Minibinder edits against the Sporomusa sphaeroides 4-vinyl reductase 4VR domain-containing protein

The binder covered a mostly helical face of the 4-vinyl reductase 4VR domain-containing protein from Sporomusa sphaeroides, where aliphatic and aromatic side chains lay among a few charged ones. All structures and outcomes described here were computed, not measured.

Target sequence: MRQVLREAYGEEQTAALFRRAGQVAGSTFALGRMKLDMGLDAFAAQLQQVFSEEKIGILRLEEFDSATGRFVLTVGEDLGCSGLPVTNEMVCSYDEGFLAGILKEYTGVSYSVKEIDCWANGGRVCRFQGVPGGEGG

Starting binder, 93 residues: MSKEERLKEMEETLDELFEFAIKVIKEYGGSDFLVFSVLSIIALIMPEEFGITPEDFEEFKKIFEKVMEKHGISEEVLKKFKDFLKVLKEELQ

Predicted structure:
Amino acid sequence: MRQVLREAYGEEQTAALFRRAGQVAGSTFALGRMKLDMGLDAFAAQLQQVFSEEKIGILRLEEFDSATGRFVLTVGEDLGCSGLPVTNEMVCSYDEGFLAGILKEYTGVSYSVKEIDCWANGGRVCRFQGVPGGEGG
Amino acid sequence: MSKEERLKEMEETLDELFEFAIKVIKEYGGSDFLVFSVLSIIALIMPEEFGITPEDFEEFKKIFEKVMEKHGISEEVLKKFKDFLKVLKEELQ
Repeated sequence: MRQVLREAYGEEQTAALFRRAGQVAGSTFALGRMKLDMGLDAFAAQLQQVFSEEKIGILRLEEFDSATGRFVLTVGEDLGCSGLPVTNEMVCSYDEGFLAGILKEYTGVSYSVKEIDCWANGGRVCRFQGVPGGEGG
Repeated sequence: MSKEERLKEMEETLDELFEFAIKVIKEYGGSDFLVFSVLSIIALIMPEEFGITPEDFEEFKKIFEKVMEKHGISEEVLKKFKDFLKVLKEELQ
């Protein structure tokens, strides 16, 4: 399916498609699986726990700048990517969207989430930076 | 092609896609999260490919849910994905 989409839409548009699908899924996940009315530390702990329970990956919050809302987090052992012949860019685009969708529901504002590092084969750890969007997110 | 013919062709296409995707995911030991992600992408593409308008989205949703049940999507995934389709409808309007 991914190769057909890449041939039909090109790489950038396919990544955007994956990101949009992820965003809808992340919003759905937050609304149906999480409790949102809590402080950041409690929310981050809950997010880590539900990622583990749902076998999505091992989430860790590395940085949070309360002045800007900017964060950095990692997801290790992302089972969605493991063992599949996929390009990191497309799979990470879905994860970028998924995190952005969750954060939109928690904060009430759009987030721009980008993968800024991805380490190693097999037991991959991906680092994501999120910044609250200006107008249009 | 009439609306009824487009919806029928879409259902047949969904049936083939689900059969292939679910079989491949199970062969690779895919998680429910991976299954959900594949379904999400399919649900995003199909309305545009078959000219499904926001007016017709409830018919699309019923067909998608019917095909999910036919292919043995777990009750847990199915329940969560019905919520996905509600959110998707809002974003298409």

The binder's helix 2 lay across target residues including Met1, Phe18, Ala21, Tyr94 and Phe98, while its helix 4 met target Val24, Ala25 and Glu54. Each design was made from, and compared with, the reference: the best design so far, initially the starting binder. Edits always refer to binder residues.

Design 1. Note re p.Tyr28Lys with p.Val87Leu: predicted affinity weakened greatly. Binder Tyr28 had only grazed target Gly83, while binder Val87 had packed against target Val24. A longer leucine may have fitted that contact poorly, but the variant could not be placed reliably on the target, so neither edit could be singled out.

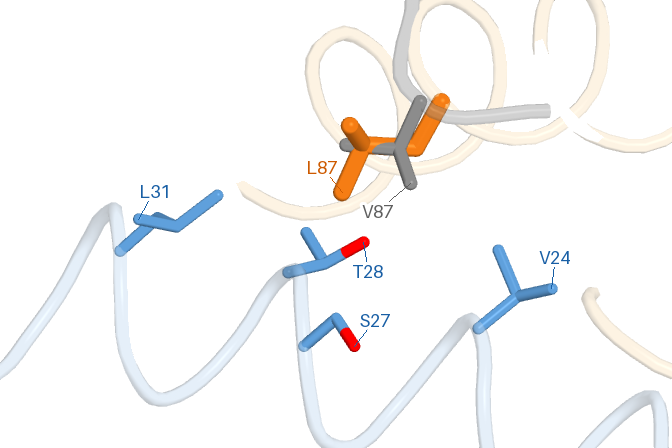
Close-up of p.Val87Leu with target Val24, Ser27, Thr28 and Leu31, showing the old side chain in gray, the new one in orange and target residues in blue. The close-ups each come from a single predicted structure, whose polar contacts are dashed; the discussion ignores those that don't recur across predictions.

Design 2. The p.Tyr28Phe, p.Leu88Ile variant was predicted to be far less able to bind. Both edits were conservative, removing a hydroxyl near target Gly83 and moving a branch point in a side chain that rested on target Val24. No dependable model of the complex emerged, and the old contacts did little to explain so large a loss.

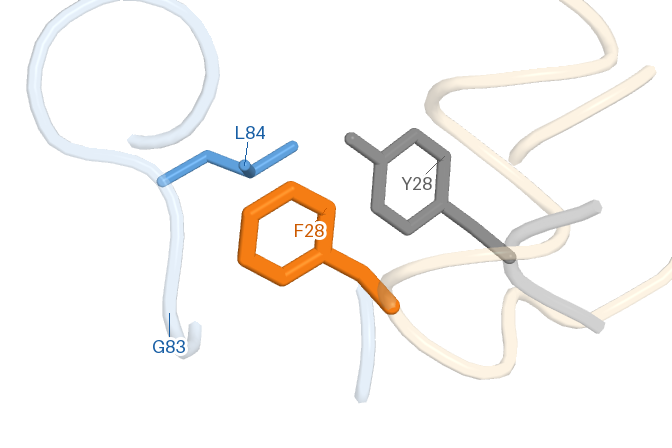
Close-up of p.Tyr28Phe with target Gly83 and Leu84.

Design 3. Following p.Pro54Ala, p.Val67Leu and p.Asp83Leu, the target was expected to be bound about as well as by the reference. Binder positions 54 and 67 made no lasting target contact before or after. In helix 4, Leu83 packed against target Thr28, which the aspartate had merely brushed, but this brought no net benefit and the edits were not kept.

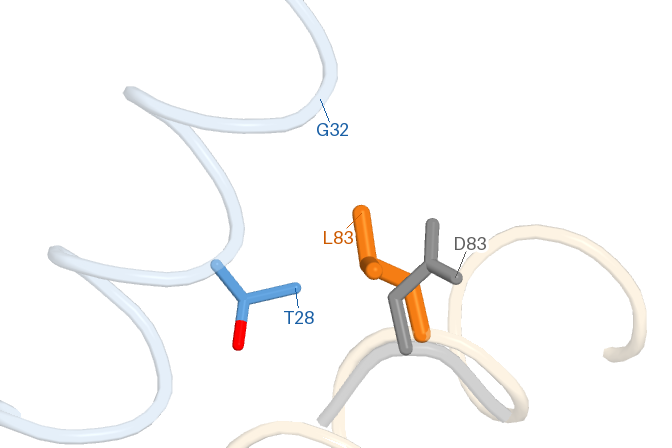
Close-up of p.Asp83Leu with target Thr28 and Gly32.

Design 4. The p.Phe33Gln, p.Glu49Ser variant was predicted to lose affinity. In helix 2, Phe33 had lain against target Ile56, Tyr94 and Phe98, whereas the polar glutamine reached only Ile56. The short Ser49 lost the glutamate's hydrogen bond to target Tyr9. Binder Phe36 and Ile45 also left target Ala25 and Leu5, respectively, suggesting that the helix had loosened along its length.

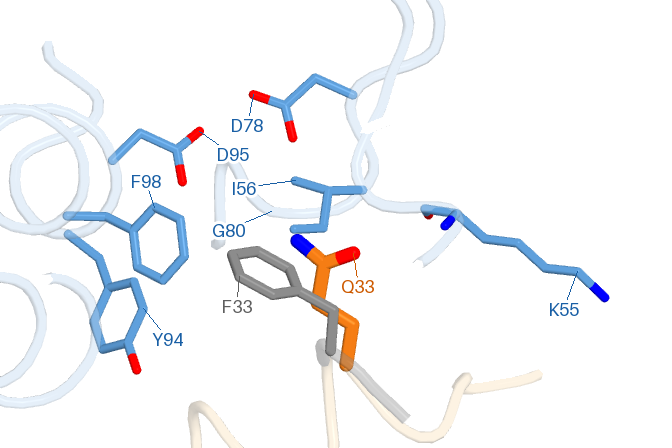
Close-up of p.Phe33Gln with target residues including Ile56, Tyr94 and Phe98.

Design 5. Together, p.Phe20Glu, p.Ser37Arg and p.Lys80Glu severely compromised predicted affinity. Binder Phe20 had made no stable target contact, Ser37 had sat against target Tyr94, and Lys80 had formed a salt bridge with target Glu54. The variant's position was uncertain, but charge reversal opposite Glu54 and a long cation beside Tyr94 were both plausible liabilities.

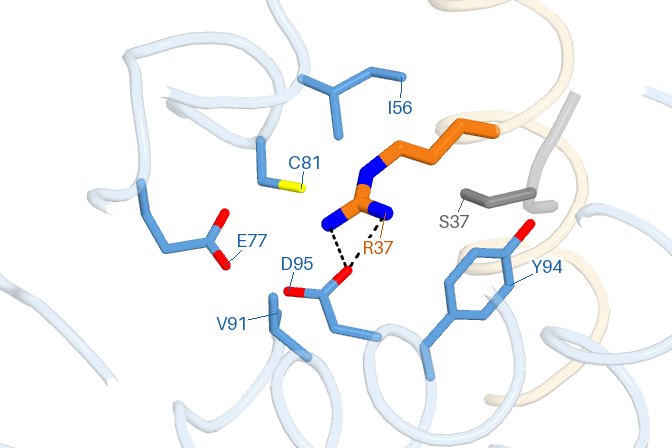
Close-up of p.Ser37Arg with target residues including Glu77, Tyr94 and Asp95.

Design 6. Note re p.Lys80Ile with p.Leu88Phe: computed affinity fell sharply. Isoleucine could not replace the lysine's salt bridge to target Glu54, and phenylalanine added bulk where the binder met target Val24. Either could have mattered, as the model settled on no clear binding arrangement.

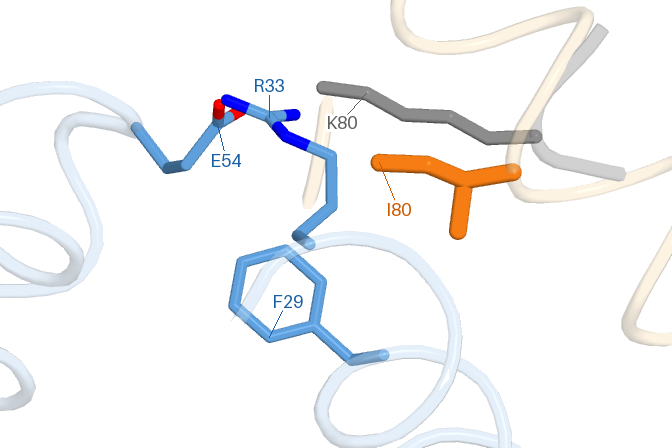
Close-up of p.Lys80Ile with target Phe29, Arg33 and Glu54.

Design 7. The p.Phe33Met, p.Leu44Ala, p.Asp83Asn variant was predicted to be less able to bind. Binder Met33 kept target Ile56 and Phe98 but lost Tyr94. Binder Leu44 had covered target Leu17, Arg20 and Ala21; alanine packed only on Ala21, with a backbone hydrogen bond to Arg20. Binder Asn83 still just skimmed target Thr28. Elsewhere, binder Ile41 shifted from target Met1 to Tyr94, binder Leu17 reached Met1, and binder Glu48 formed a salt bridge with target Arg20. These gains apparently did not offset the thinner hydrophobic packing.

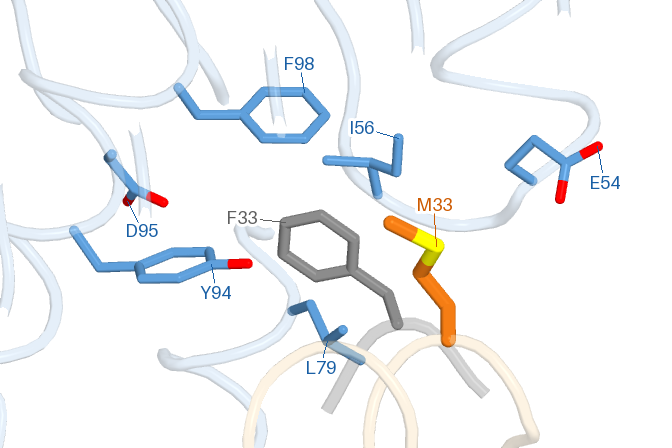
Close-up of p.Phe33Met with target residues including Ile56, Tyr94 and Phe98.

Design 8. Following p.Ile45His, p.Glu49Asp and p.Phe84Tyr, the target was expected to be bound far worse than by the reference, and no trustworthy complex was obtained. Binder Ile45 had packed on target Leu5, and binder Phe84 on target Val24 and Ala25, so polar groups may have been unwelcome at these nonpolar spots. The shorter Asp49 may also have fallen short of target Tyr9.

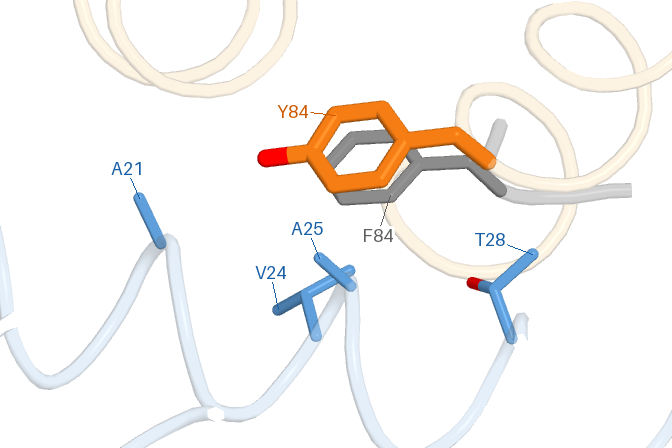
Close-up of p.Phe84Tyr with target Ala21, Val24, Ala25 and Thr28.

Design 9. The p.Phe33Asn, p.Phe36Ile, p.Leu92Ile variant was predicted to lose much of its affinity. It gave up the rings that had covered target Ile56, Tyr94 and Phe98 (binder Phe33) and target Ala25 (binder Phe36). That seemed a likelier cause than the edit at binder Leu92, which had scarcely reached target Arg20, although the new contacts could not be established.

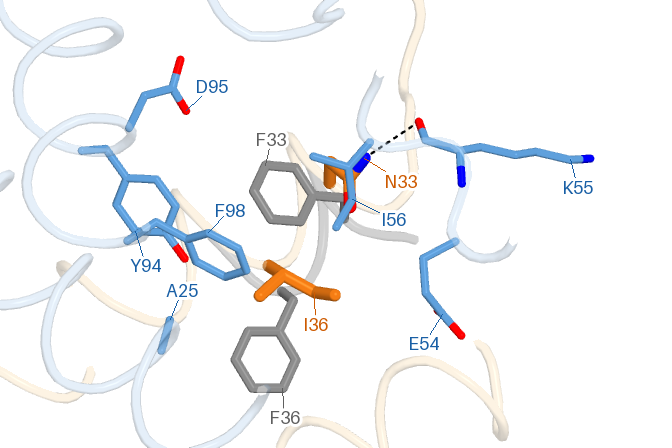
Close-up of p.Phe33Asn and p.Phe36Ile with target residues including Ala25, Ile56, Tyr94 and Phe98.

Design 10. The edits p.Ser37Trp, p.Ser40Leu and p.Glu91Met heavily compromised modelled affinity. Binder Ser37 had packed on target Tyr94, with Ser40 lightly touching target Ala21, Ala25 and Tyr94. Binder Glu91 had brushed target Arg20 and Val24. Enlarging both serines may have held helix 2 off the surface, but there was no credible placement to check this against.

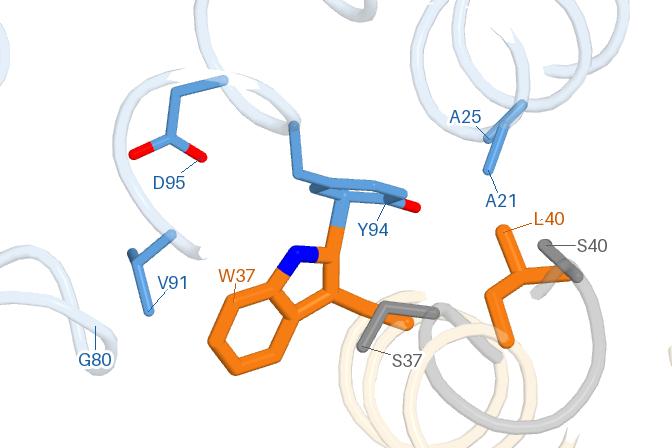
Close-up of p.Ser37Trp and p.Ser40Leu with target residues including Ala21, Ala25 and Tyr94.

Design 11. Note re p.Leu44Ala with p.Phe84Leu: predicted affinity weakened drastically, and the binding geometry was left unresolved. Both interface helices lost hydrophobic bulk, helix 2 over target Leu17, Arg20 and Ala21, and helix 4 over target Val24 and Ala25. The smaller side chains probably left this target helix poorly covered.

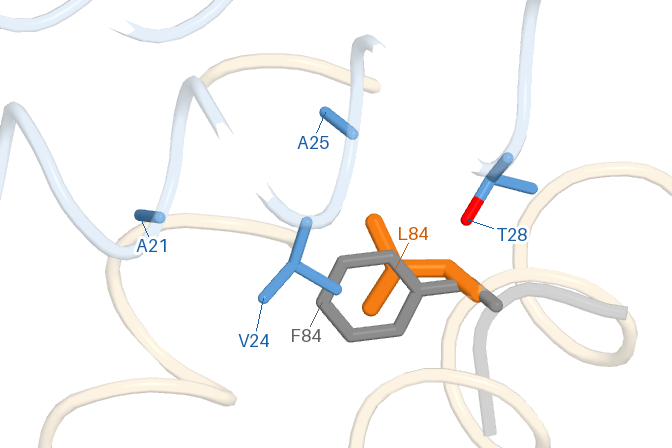
Close-up of p.Phe84Leu with target Ala21, Val24, Ala25 and Thr28.

Design 12. The p.Leu34Phe, p.Ile42Glu, p.Glu49Tyr variant was predicted to be much less able to bind. Binder Leu34 had held no regular target contact. The other edits put a charge where isoleucine had packed on target Met1 and removed the carboxylate that bonded to target Tyr9. Both were plausible costs, though no firm structure of the complex was available to separate them.

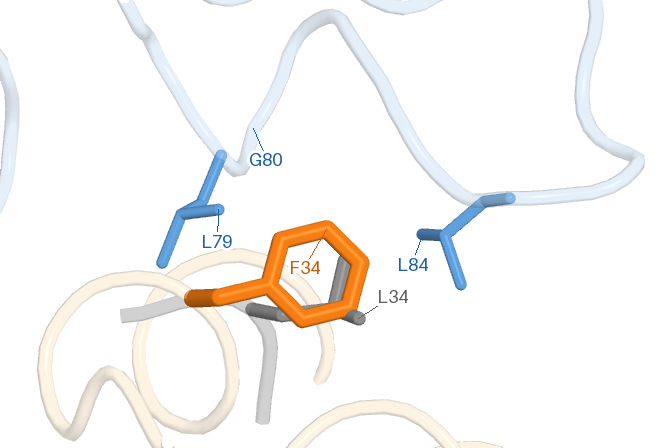
Close-up of p.Leu34Phe with target Leu79, Gly80 and Leu84.

Design 13. Following p.Val24Glu and p.Lys80Arg, the target was expected to be bound better than by the reference. Binder position 24, in helix 1, had no persistent target contact in either form. Binder Arg80 kept the salt bridge to target Glu54 while coming near the like charge of target Arg33. Arginine's broad guanidinium group may have paired better with the carboxylate, but the contacts did not show which edit helped. Both were carried forward in the new reference.

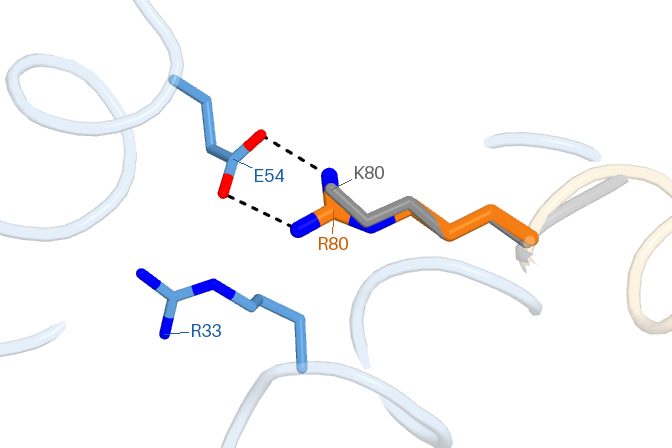
Close-up of p.Lys80Arg with target Arg33 and Glu54.

Design 14. The p.Ser37Lys, p.Ser40Gln variant was predicted to lose a great deal of affinity. In the reference, binder Ser37 packed on target Tyr94 and binder Ser40 now hydrogen-bonded to it. The longer, flexible side chains may have disrupted this close approach, although the variant could not be docked with any certainty.

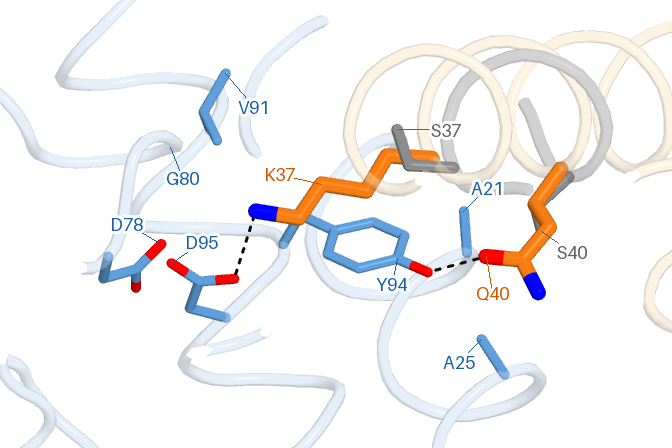
Close-up of p.Ser37Lys and p.Ser40Gln with target residues including Ala21, Ala25, Tyr94 and Asp95.

Design 15. The pair p.Glu49Asn and p.Phe84Leu badly compromised predicted affinity, leaving no convincing bound structure. The shorter, neutral asparagine may have missed the hydrogen bond to target Tyr9, and leucine offered target Val24 and Ala25 less surface than the ring had. Every design that altered either position had fared worse, though always with other edits present.

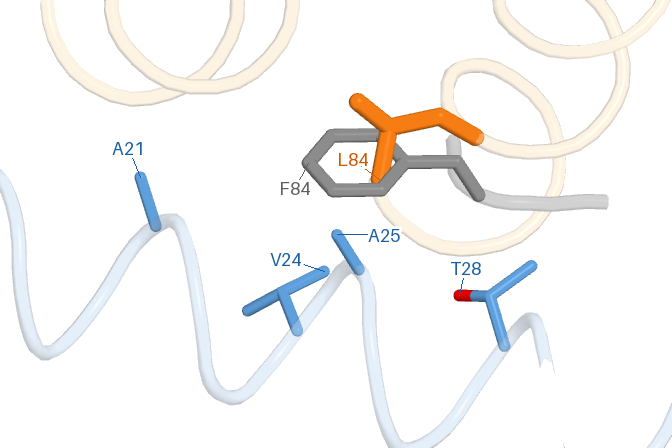
Close-up of p.Phe84Leu with target Ala21, Val24, Ala25 and Thr28.

Design 16. Note re p.Glu48His, p.Leu78Ile and p.Asp83Leu: predicted affinity improved. Binder positions 48 and 78 stayed out of sustained contact with the target. Where Asp83 had grazed target Thr28, leucine packed on both Thr28 and Leu31, and binder Phe84 also reached Thr28. A wider nonpolar patch was a plausible explanation, but p.Asp83Leu had brought no net gain with different partners in design 3 and could not take sole credit. All three edits entered the reference.

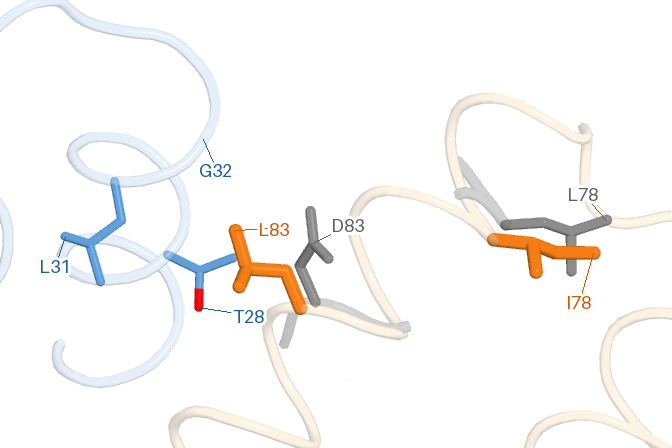
Close-up of p.Asp83Leu and p.Leu78Ile with target Thr28, Leu31 and Gly32.

Design 17. The p.Glu19Asp, p.Leu44Val variant was predicted to be about as able to bind as the reference. Binder position 19 had no steady partner on the target either way. Binder Val44 still packed on target Arg20 and Ala21, but both it and binder Ile45 lost target Leu17. A new contact between binder Ile41 and target Tyr94 may have compensated. The reference was unchanged.

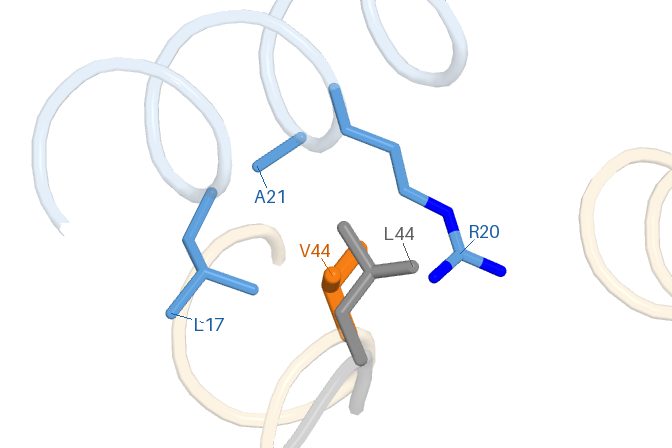
Close-up of p.Leu44Val with target Leu17, Arg20 and Ala21.

Design 18. Following p.Ser37His and p.Leu44Val, the target was expected to be bound roughly as well as by the reference, which was retained. Binder His37 kept target Tyr94 and added Gly80, showing that this position could take a larger side chain. Binder positions 44 and 45 again lost target Leu17, while binder Phe36 gained target Thr28 and binder Ile41 gained Tyr94. These exchanges apparently balanced out.

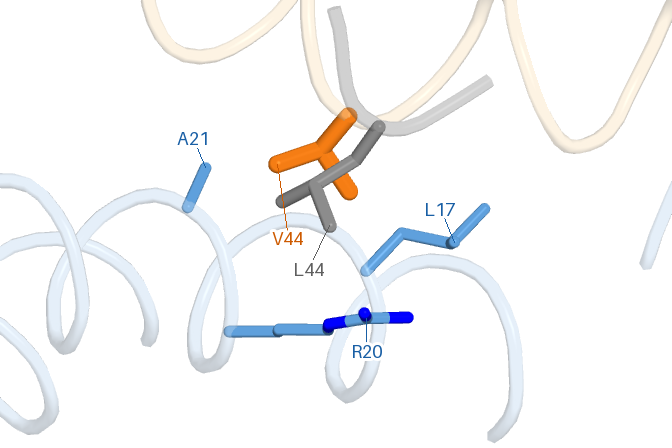
Close-up of p.Leu44Val with target Leu17, Arg20 and Ala21.

Design 16 was the best overall, carrying p.Val24Glu, p.Glu48His, p.Leu78Ile, p.Lys80Arg and p.Asp83Leu. It was predicted to bind far better than the starting binder, and its interface was modelled with confidence.

Final binder: MSKEERLKEMEETLDELFEFAIKEIKEYGGSDFLVFSVLSIIALIMPHEFGITPEDFEEFKKIFEKVMEKHGISEEVIKRFKLFLKVLKEELQ

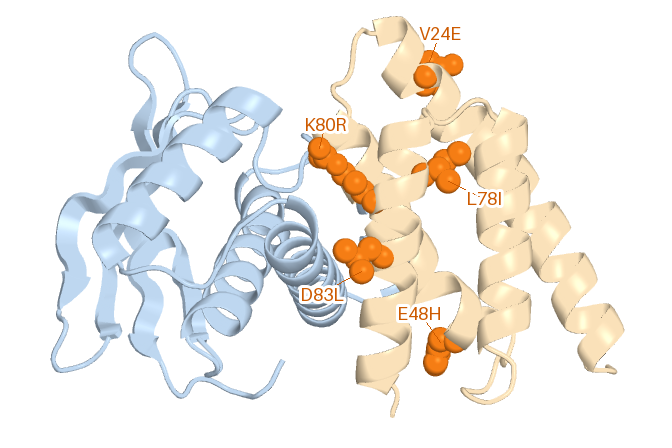
The whole final complex, with the target in pale blue, the binder in pale orange and side chains that differ from the start as orange spheres.

Since edits always came in groups, preferences at single positions remained inferences. The predictions favored broad hydrophobic coverage by two binder helices. In helix 2, Phe33 covered target Ile56 and Phe98, Phe36 met Ala25, Ile41 met Met1 and Phe18, and Leu44 and Ile45 between them covered Leu5, Leu17, Arg20 and Ala21. Valine was tolerated at binder position 44. In helix 4, Leu83, Phe84, Val87 and Leu88 together covered target Val24, Ala25, Thr28 and Leu31.

The favored polar contacts were small binder serines at 37 and 40 against target Tyr94 (histidine also served at 37), binder Glu49 bonded to target Tyr9, and a positive side chain at binder 80, arginine in the best design, facing target Glu54. Binder Glu91 added a salt bridge to target Arg20.

The predictions argued against replacing binder Phe33, Phe84 or Glu49, shrinking Leu44 to alanine, losing the positive charge at 80, enlarging Ser40, or placing arginine, lysine or tryptophan at 37. They also favored keeping polar side chains out of the hydrophobic contacts and treating even conservative edits at binder Tyr28, Val87 and Leu88 with caution.